The starting design was a nanobody placed against a largely helical face of its target, a carrier domain-containing protein from Magnetococcaceae.

Target sequence: MQQATIAAILAEAITELNRQLPAESRLQSQDSETILVGEGGVLDSLSLITLFVAVEEQLQEQLDLSLSLLDAMADEGNMAHFHTLGRLTQWLVEQA

Starting nanobody: QVQLQESGGGLVQAGGSLRLSCAASGRTDIIDDVGWFRQAPGKEREFVAAIDLSNGATNYADSVKGRFTISRDNAKNTVYLQMNSLKPEDTAVYYCAAFRLSPSGSLTIYWGQGTQVTVSS

Computed backbone of the complex, before any changes:
């Protein structure tokens, strides 16, 4: 299944984002309950853009999956899929 | 509502420079970031650069680092993309986008109409 590849893409993108952030602004965990977008989230808008652009690029490169995550996240019908790392992982597996 | 108008595109020889402008109007007080994206014929739209309008933090695609600089003039509600050392592979329609992060954490995107940049060899 592509779940492991998608999980690895997300993990690497979060790791790279954290390298660009001061230590106090970093995502503190990478489990399925880690909040990415929405209520309770800590990432500012530039961090969200940075994260999802990196994921888009890797989905295209590794899976030939052409998705605009920025556009998908902006659609209110999809926002719940982006709320946590676990939900986003599951949703991406369904798109692949 | 936010409206974006790009300008500054055109034809330039390889090695040359252009400066793109993205002028925002309407409810510009709600915009958190402005970014530039580009789309070459037959390719997907790709990220170029973005700037946080409040603190000036920036992010660049690897393909443009060291050659392109994004900047802002908040008094004019305008964001610029200075493009130096242009290559034929930079040929694309360049779009600016404005981003708003709502209090509930939703991200809204306002797209401009695009401006053509053509780099001849």
């Amino acid at each position: 299944m592509q779940q492991a590849t998608i999980a690895a893409i997300l993990a690497e993108a979060i790791t790279e984002l954290n390298r660009q952030l001061p230590a106090e602004s970093r995502l503190q965990s990478q489990d399925s309950e880690t909040i990415l977008v929405g209520e309770g989230g800590v990432l500012d808008s530039l961090s969200l853009i940075t994260l999802f652009v990196a994921v888009e690029e890797q989905l295209q490169e590794q899976l030939d999956l052409s998705l605009s995550l920025l556009d998908a996240m902006a659609d209110e019908g999809n926002m719940a899929h982006f709320h946590t790392l676990g939900r986003l992982t599951q949703w991406l597996v369904e798109q692949a | 509502q936010v409206q974006l108008q790009e300008s500054g595109g055109g034809l330039v020889q390889a090695g040359g420079s252009l400066r793109l402008s993205c002028a925002a109007s309407g409810r510009t007080d709600i915009i958190d970031d402005v970014g530039w994206f580009r789309q070459a014929p037959g390719k997907e739209r790709e990220f170029v650069a973005a700037i946080d309008l409040s603190n000036g933090a920036t992010n660049y695609a690897d393909s443009v680092k060291g050659r392109f600089t994004i900047s802002r003039d908040n008094a004019k509600n305008t964001v610029y993309l200075q493009m130096n050392s242009l290559k034929p592979e930079d040929t694309a329609v360049y779009y600016c986008a404005a981003f708003r992060l709502s209090p509930s954490g939703s991200l809204t995107i306002y797209w401009g109409q695009g401006t053509q940049v053509t780099v001849s060899s």

Residues are numbered sequentially along each chain, not by an antibody scheme. All structures were modelled, and every effect on binding is a computational judgement of the predicted interface rather than a measurement.

The nanobody's CDR3 supplied much of the nonpolar contact. F99 lay against target I49 and L70, L101 against target D44, S45 and L48, L107 against target M73, and I109 against target L70 and A74. S104 shared a backbone hydrogen bond with target E39. In CDR1, D33 hydrogen-bonded to target S45 and also touched L46 and I49. In CDR2, N59 hydrogen-bonded to target T50, while D52 sat near the like-charged target D44. Framework residues F37 and F47 met target L70 and V53, respectively.

Each trial made one mutation in the template, meaning the best design up to that point, and was compared with it.

## Trial 1: R100H

R100H, in CDR3, was predicted to be tolerated, with the ranking about level. Neither arginine nor histidine kept a steady contact with the target, which probably explains why a shorter, mostly uncharged side chain made so little difference. The starting design remained the template.

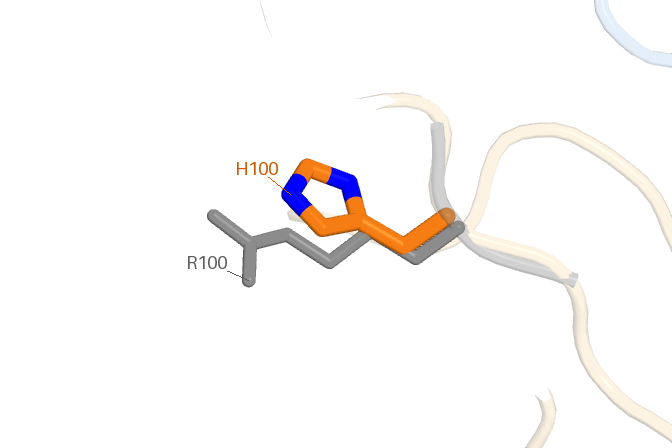
R100H in close-up, with the old side chain gray and the new one orange; target residues, otherwise blue, are too distant to be drawn. Each close-up shows one of several predicted models, with close polar atoms joined by dashes; the description keeps to bonds found in a majority of the models.

## Trial 2: S104N

With S104N in CDR3, the modelled interaction stayed about as strong. Asparagine preserved the hydrogen bond to target E39, a link between backbones that needs no particular side chain. Elsewhere, binder E44 reached target S66, S106 met target M79 and W111 hydrogen-bonded to target D71, without a net benefit. The mutation was not kept.

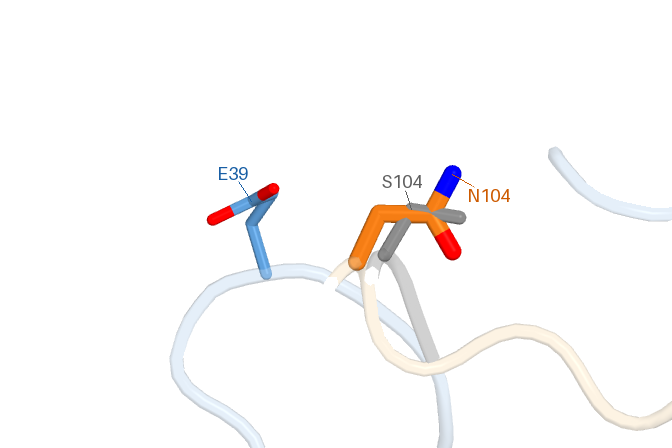
S104N shown with target E39.

## Trial 3: L101W

The CDR3 mutation L101W ranked about level with the template. Tryptophan retained leucine's contacts with target S45 and L48 and exchanged D44 for M73. Binder E44 gained a hydrogen bond to target S66, while binder D33 lost touch with target L46. The larger ring appeared to redistribute contact without improving the fit, and leucine stayed.

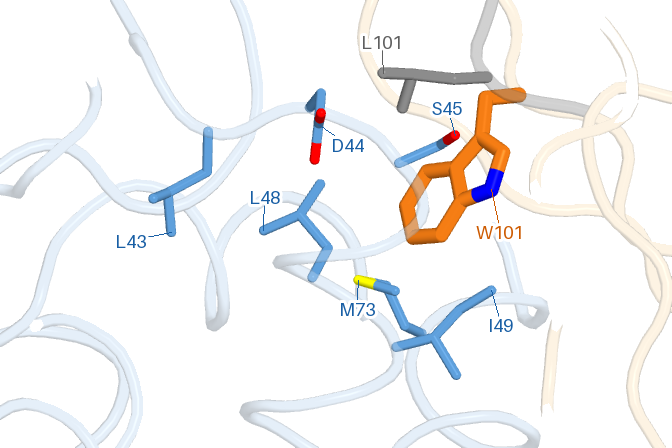
L101W among target L43, D44, S45, L48, I49 and M73.

## Trial 4: S104Q

S104Q was predicted to leave binding essentially unchanged. The backbone hydrogen bond to target E39 disappeared, and glutamine only grazed target G38, E39 and M79, while binder E44 again met target S66. That backbone bond therefore seemed dispensable. The template kept its serine.

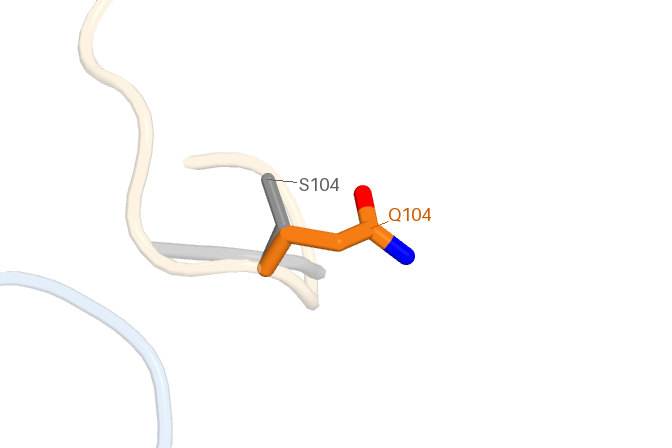
S104Q, with no target residue near enough to be drawn.

## Trial 5: S106L

S106L, further along CDR3, was predicted to boost binding. Serine had only brushed target M79, whereas leucine rested against both M79 and E76. A longer nonpolar side chain can cover methionine and the aliphatic part of glutamate, so the gain plausibly came from burying surface that serine could hardly reach. This design became the template.

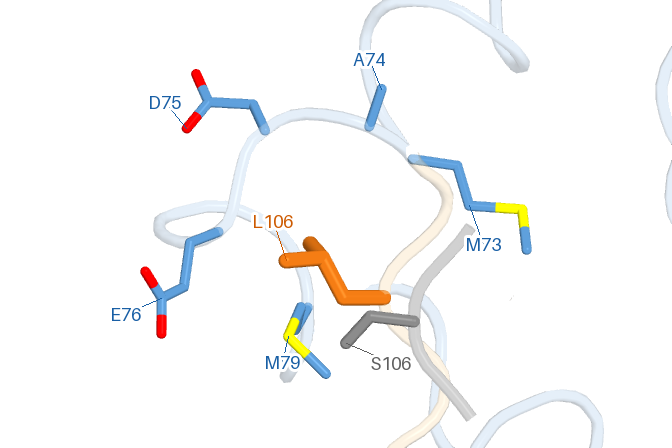
S106L beside target M73, A74, D75, E76 and M79.

## Trial 6: F99L

F99L, in CDR3, was predicted to be strongly damaging. Phenylalanine had spanned target I49 and L70, but leucine reached only I49. Framework F47 picked up a contact with target I49, which did not compensate. The broad aromatic ring probably filled this part of the interface in a way the smaller, branched side chain could not. F99 was retained.

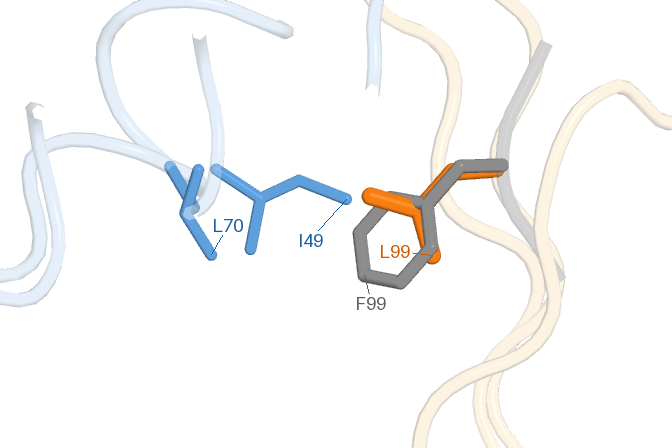
F99L with target I49 and L70.

## Trial 7: L107F

The CDR3 mutation L107F was predicted to stabilize the complex. Leucine had contacted only target M73, while phenylalanine extended to I49, L70 and A74 as well. Binder L101 also regained contact with target D44, and W111 formed a hydrogen bond to target D71. The ring seemed well suited to this hydrophobic patch, where it could bridge two helical segments. F107 joined L106 in the new template.

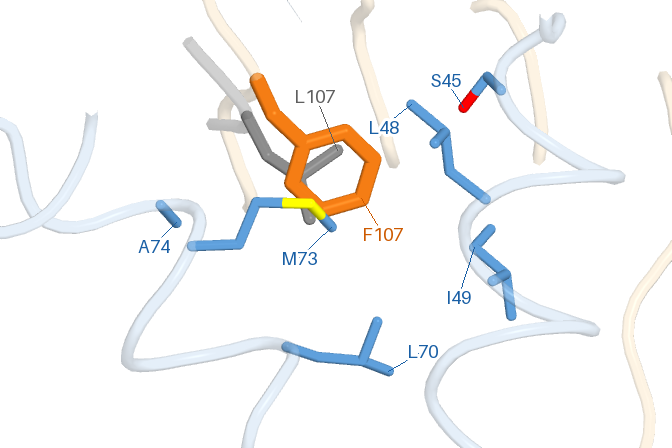
L107F surrounded by target S45, L48, I49, L70, M73 and A74.

## Trial 8: A57N

In CDR2, A57N made no appreciable difference to the ranking. Alanine and asparagine both made only marginal contact with target L46, and the added amide found no hydrogen-bonding partner on the target. The template was unchanged.

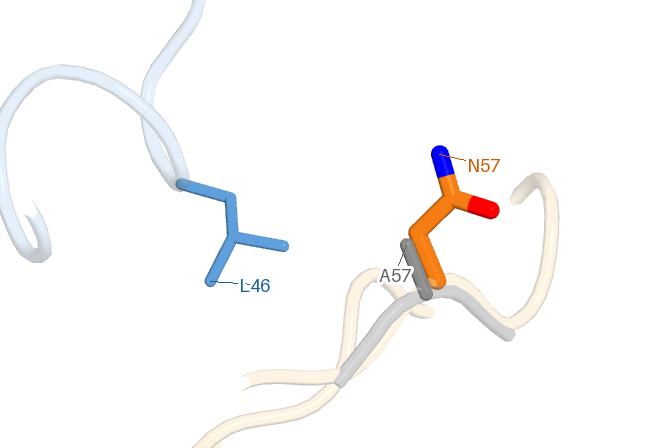
A57N next to target L46.

## Trial 9: F107T

F107T was predicted to diminish binding sharply. Phenylalanine had covered target I49, L70, M73 and A74, but with threonine the nanobody could not be placed reliably, so its contacts could not be read. A small, partly polar side chain would probably leave that patch poorly filled. Alongside the leucine comparison, this suggested a need for nonpolar bulk, and F107 stayed.

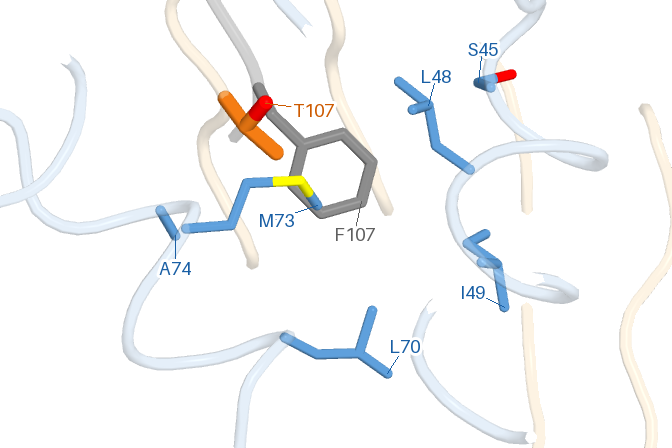
F107T at the site formed by target S45, L48, I49, L70, M73 and A74.

## Trial 10: D33Q

With D33Q in CDR1, the modelled interaction became much weaker. Like aspartate, glutamine hydrogen-bonded to target S45 and touched L46. It added a hydrogen bond to the L46 backbone but lost contact with target I49. Binder F107 shifted from target I49 to S45, and F47 picked up I49.

The contacts did not clearly explain so large a drop, though the longer polar side chain may have been hard to accommodate. An extra hydrogen bond was no guarantee of improvement, and the mutation was discarded.

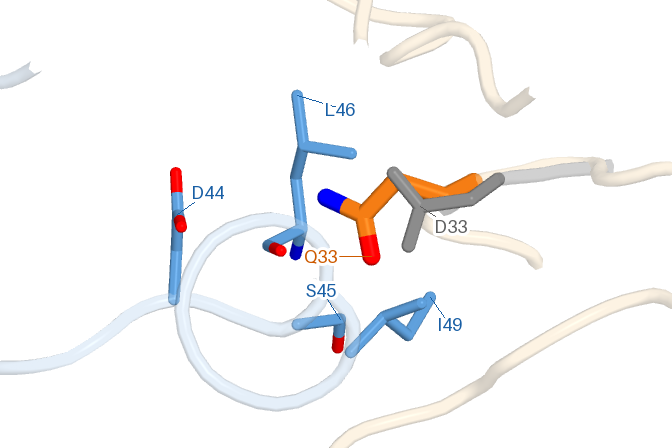
D33Q near target D44, S45, L46 and I49.

## Trial 11: A50W

A50W, in CDR2, ranked far below the template. Alanine had lain just within reach of target L46, and the tryptophan variant gave no trustworthy binding arrangement. The likeliest reading was that a large, rigid indole did not fit the available space, although no specific clash could be established. Alanine was kept.

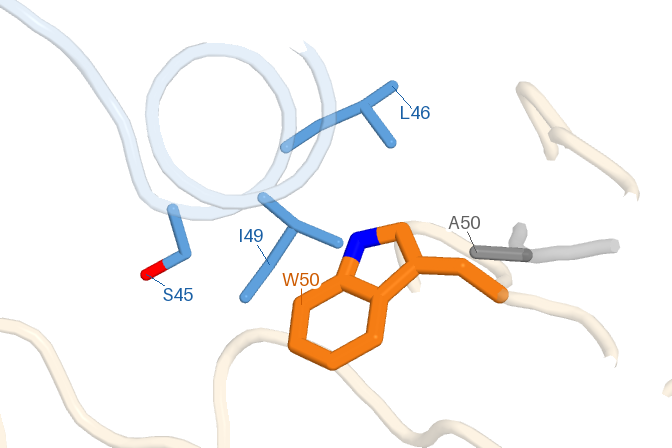
A50W facing target S45, L46 and I49.

## Trial 12: A50L

A50L was predicted to be tolerated, with no clear gain. Leucine turned alanine's faint contact with target L46 into firm contact with L46 and I49. The position evidently had room for a medium nonpolar side chain, supporting the idea that tryptophan had been too large. Why the added contact brought no benefit was unclear, and it was not carried forward.

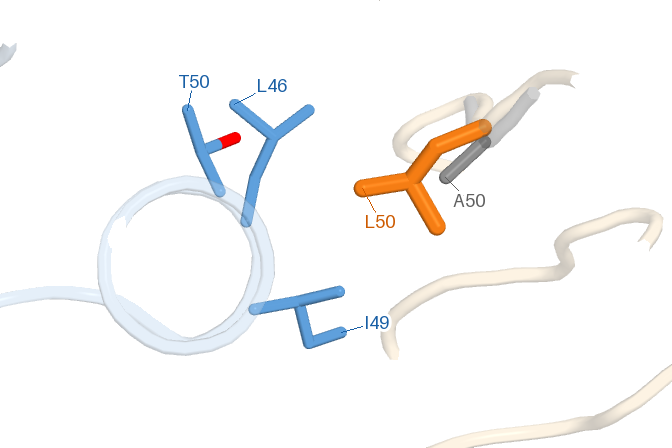
A50L with target L46, I49 and T50.

## Trial 13: S104E

S104E left the predicted strength of binding about where it was. In this template serine only skimmed target G38 and E39, and glutamate did the same. Even a negative charge near E39 carried no evident cost, perhaps because the side chain could turn toward solvent. Serine remained.

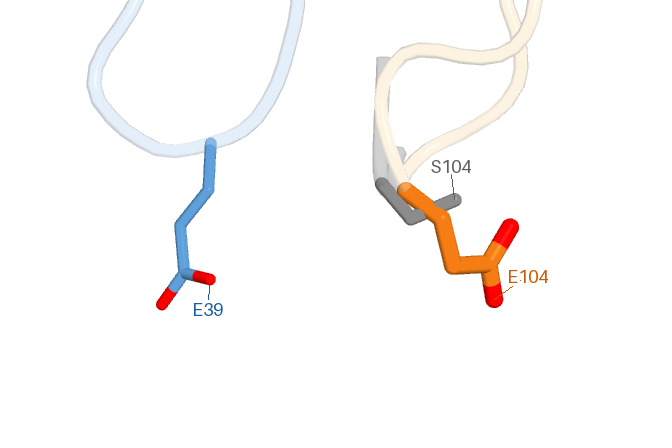
S104E near target E39.

## Trial 14: D33A

D33A was predicted to be advantageous. Alanine gave up aspartate's hydrogen bond to target S45 and its contact with L46, keeping only a light touch on S45 and I49. Neighbouring binder D32 took over hydrogen bonding to S45. Binder F47 gained target I49, F107 exchanged target I49 for L48, and L101 lost target S45.

A small side chain may have spared the cost of burying a polar group beside hydrophobic residues while letting D32 serve S45. That would also fit glutamine's poor result. The shift of F107 away from I49 occurred with both mutations, so it could not by itself explain either outcome. A33 was carried into the template.

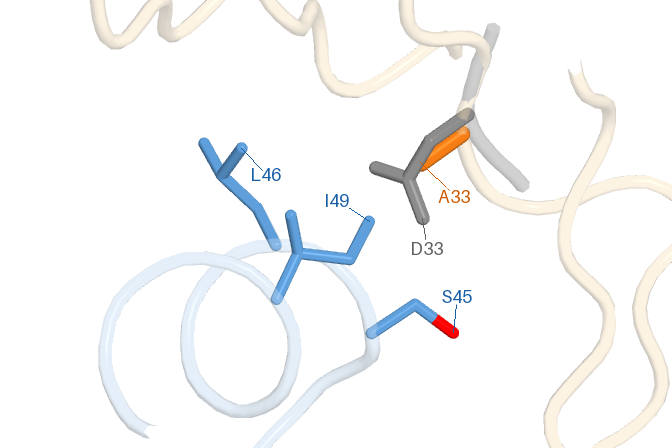
D33A beside target S45, L46 and I49.

## Trial 15: F99L

F99L, now made in the template carrying A33, L106 and F107, was predicted to destabilize the complex severely. Here both phenylalanine and leucine contacted target I49 alone, so the contacts did not account for the loss. The separation from target L70 in trial 6 was thus unlikely to be the whole story. The ring may have filled space better or supported the shape of CDR3, and it was again retained.

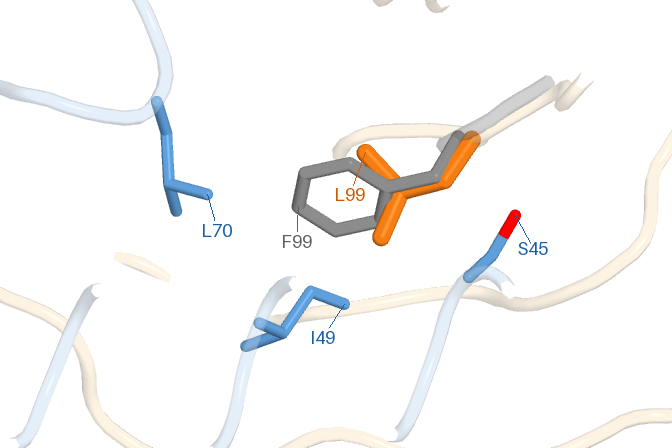
F99L with target S45, I49 and L70.

## Trial 16: T58K

The CDR2 mutation T58K was predicted to be neutral. Threonine and lysine each only grazed target L46, and the new positive charge formed no salt bridge with the target. The position appeared peripheral, and the template stood.

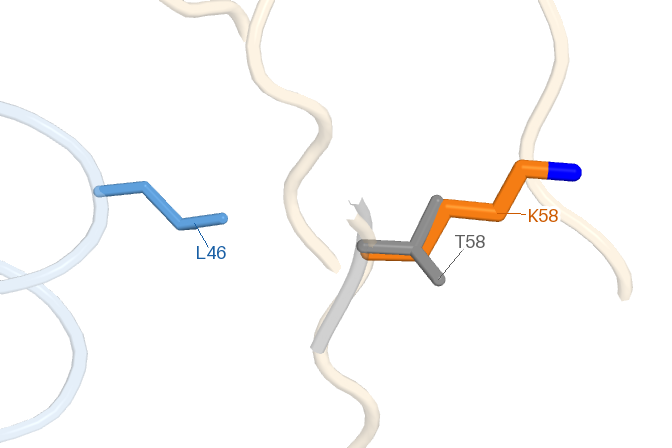
T58K near target L46.

## Trial 17: D32P

D32P, in CDR1, was predicted to weaken binding greatly. Aspartate had been hydrogen-bonded to target S45, whereas proline made only slight contact with it. With alanine at binder position 33, that neighbour had no polar side chain to take the bond back. Proline also restricts the backbone, so an altered loop shape could have contributed alongside the lost bond. D32 was kept.

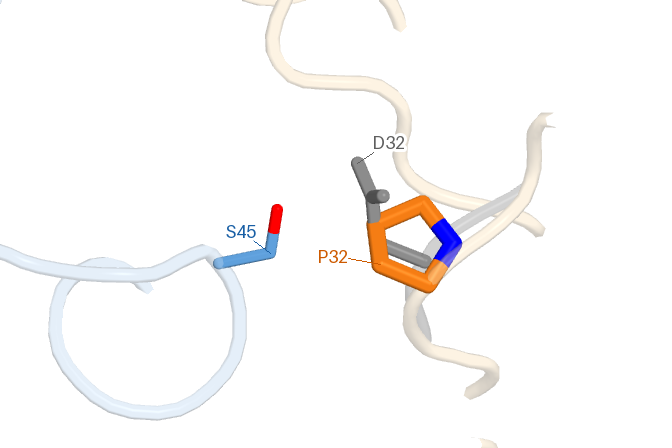
D32P beside target S45.

## Trial 18: D52N

With D52N in CDR2, the design ranked about the same as the template. Asparagine replaced the like-charge encounter with target D44 by a hydrogen bond and maintained contact with target L46, while binder E44 lost target S66. The local chemistry looked more favorable, but the repulsion may have been mild to begin with. The mutation was not adopted.

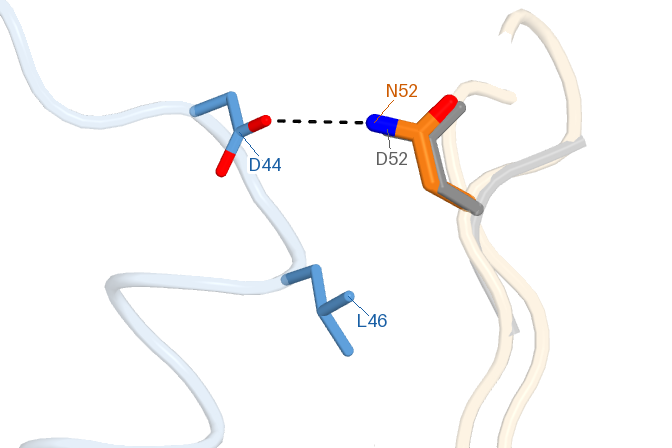
D52N with target D44 and L46.

## Trial 19: A57M

A57M was predicted to be tolerated without improving binding. Methionine kept alanine's glancing contact with target L46 and added an equally faint one with target Q20. Like asparagine before it, it seemed to find little to engage at this edge of the interface, so alanine stayed.

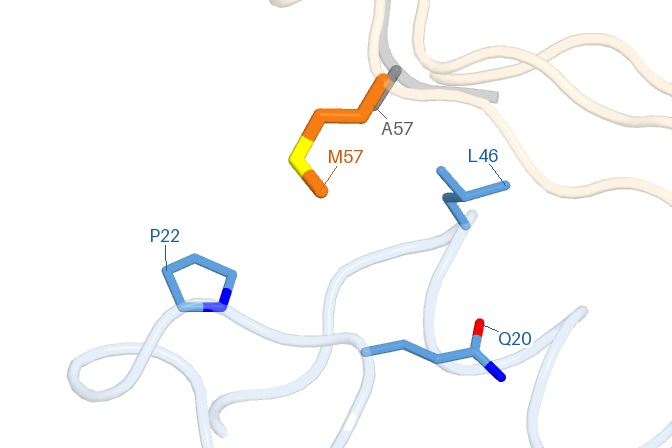
A57M near target Q20, P22 and L46.

## The final design

The best design was the template from trial 14, combining D33A, S106L and L107F. It ranked far above the starting nanobody, and its interface was predicted with confidence.

Final nanobody: QVQLQESGGGLVQAGGSLRLSCAASGRTDIIDAVGWFRQAPGKEREFVAAIDLSNGATNYADSVKGRFTISRDNAKNTVYLQMNSLKPEDTAVYYCAAFRLSPSGLFTIYWGQGTQVTVSS

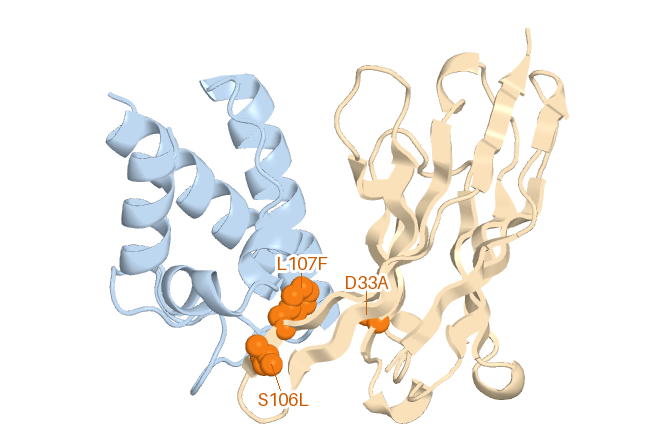
The whole final complex, with the target pale blue, the binder pale orange and the side chains that differ from the start as orange spheres.

## What the predictions favored

The predictions favored nonpolar coverage of the target's helical face, chiefly by CDR3. Binder position 107 did best with phenylalanine, which in the final model met target S45, L48, L70, M73 and A74. Position 99 preferred phenylalanine against target I49, and position 106 preferred leucine to serine against target M79. Binder L101 covered target D44 and L48, with no advantage from tryptophan. I109, F37 and F47 completed the nonpolar surface, though none was varied.

Beside target S45, the favored arrangement was a small alanine at binder position 33 and a hydrogen-bonding aspartate at 32. The final model also held hydrogen bonds from binder N59 to target T50 and from W111 to target D71, plus a salt bridge from binder R45 to D71. Their individual value was untested.

The changes to avoid, on these predictions, were shrinking F99 or F107 and placing glutamine at 33, proline at 32 or tryptophan at 50. The substitutions tried at binder positions 52, 57, 58, 100 and 104 made little difference. Overall, the modelled target rewarded large nonpolar side chains over the patch running from I49 to M79, and a compact CDR1 contact that still offered S45 a hydrogen bond.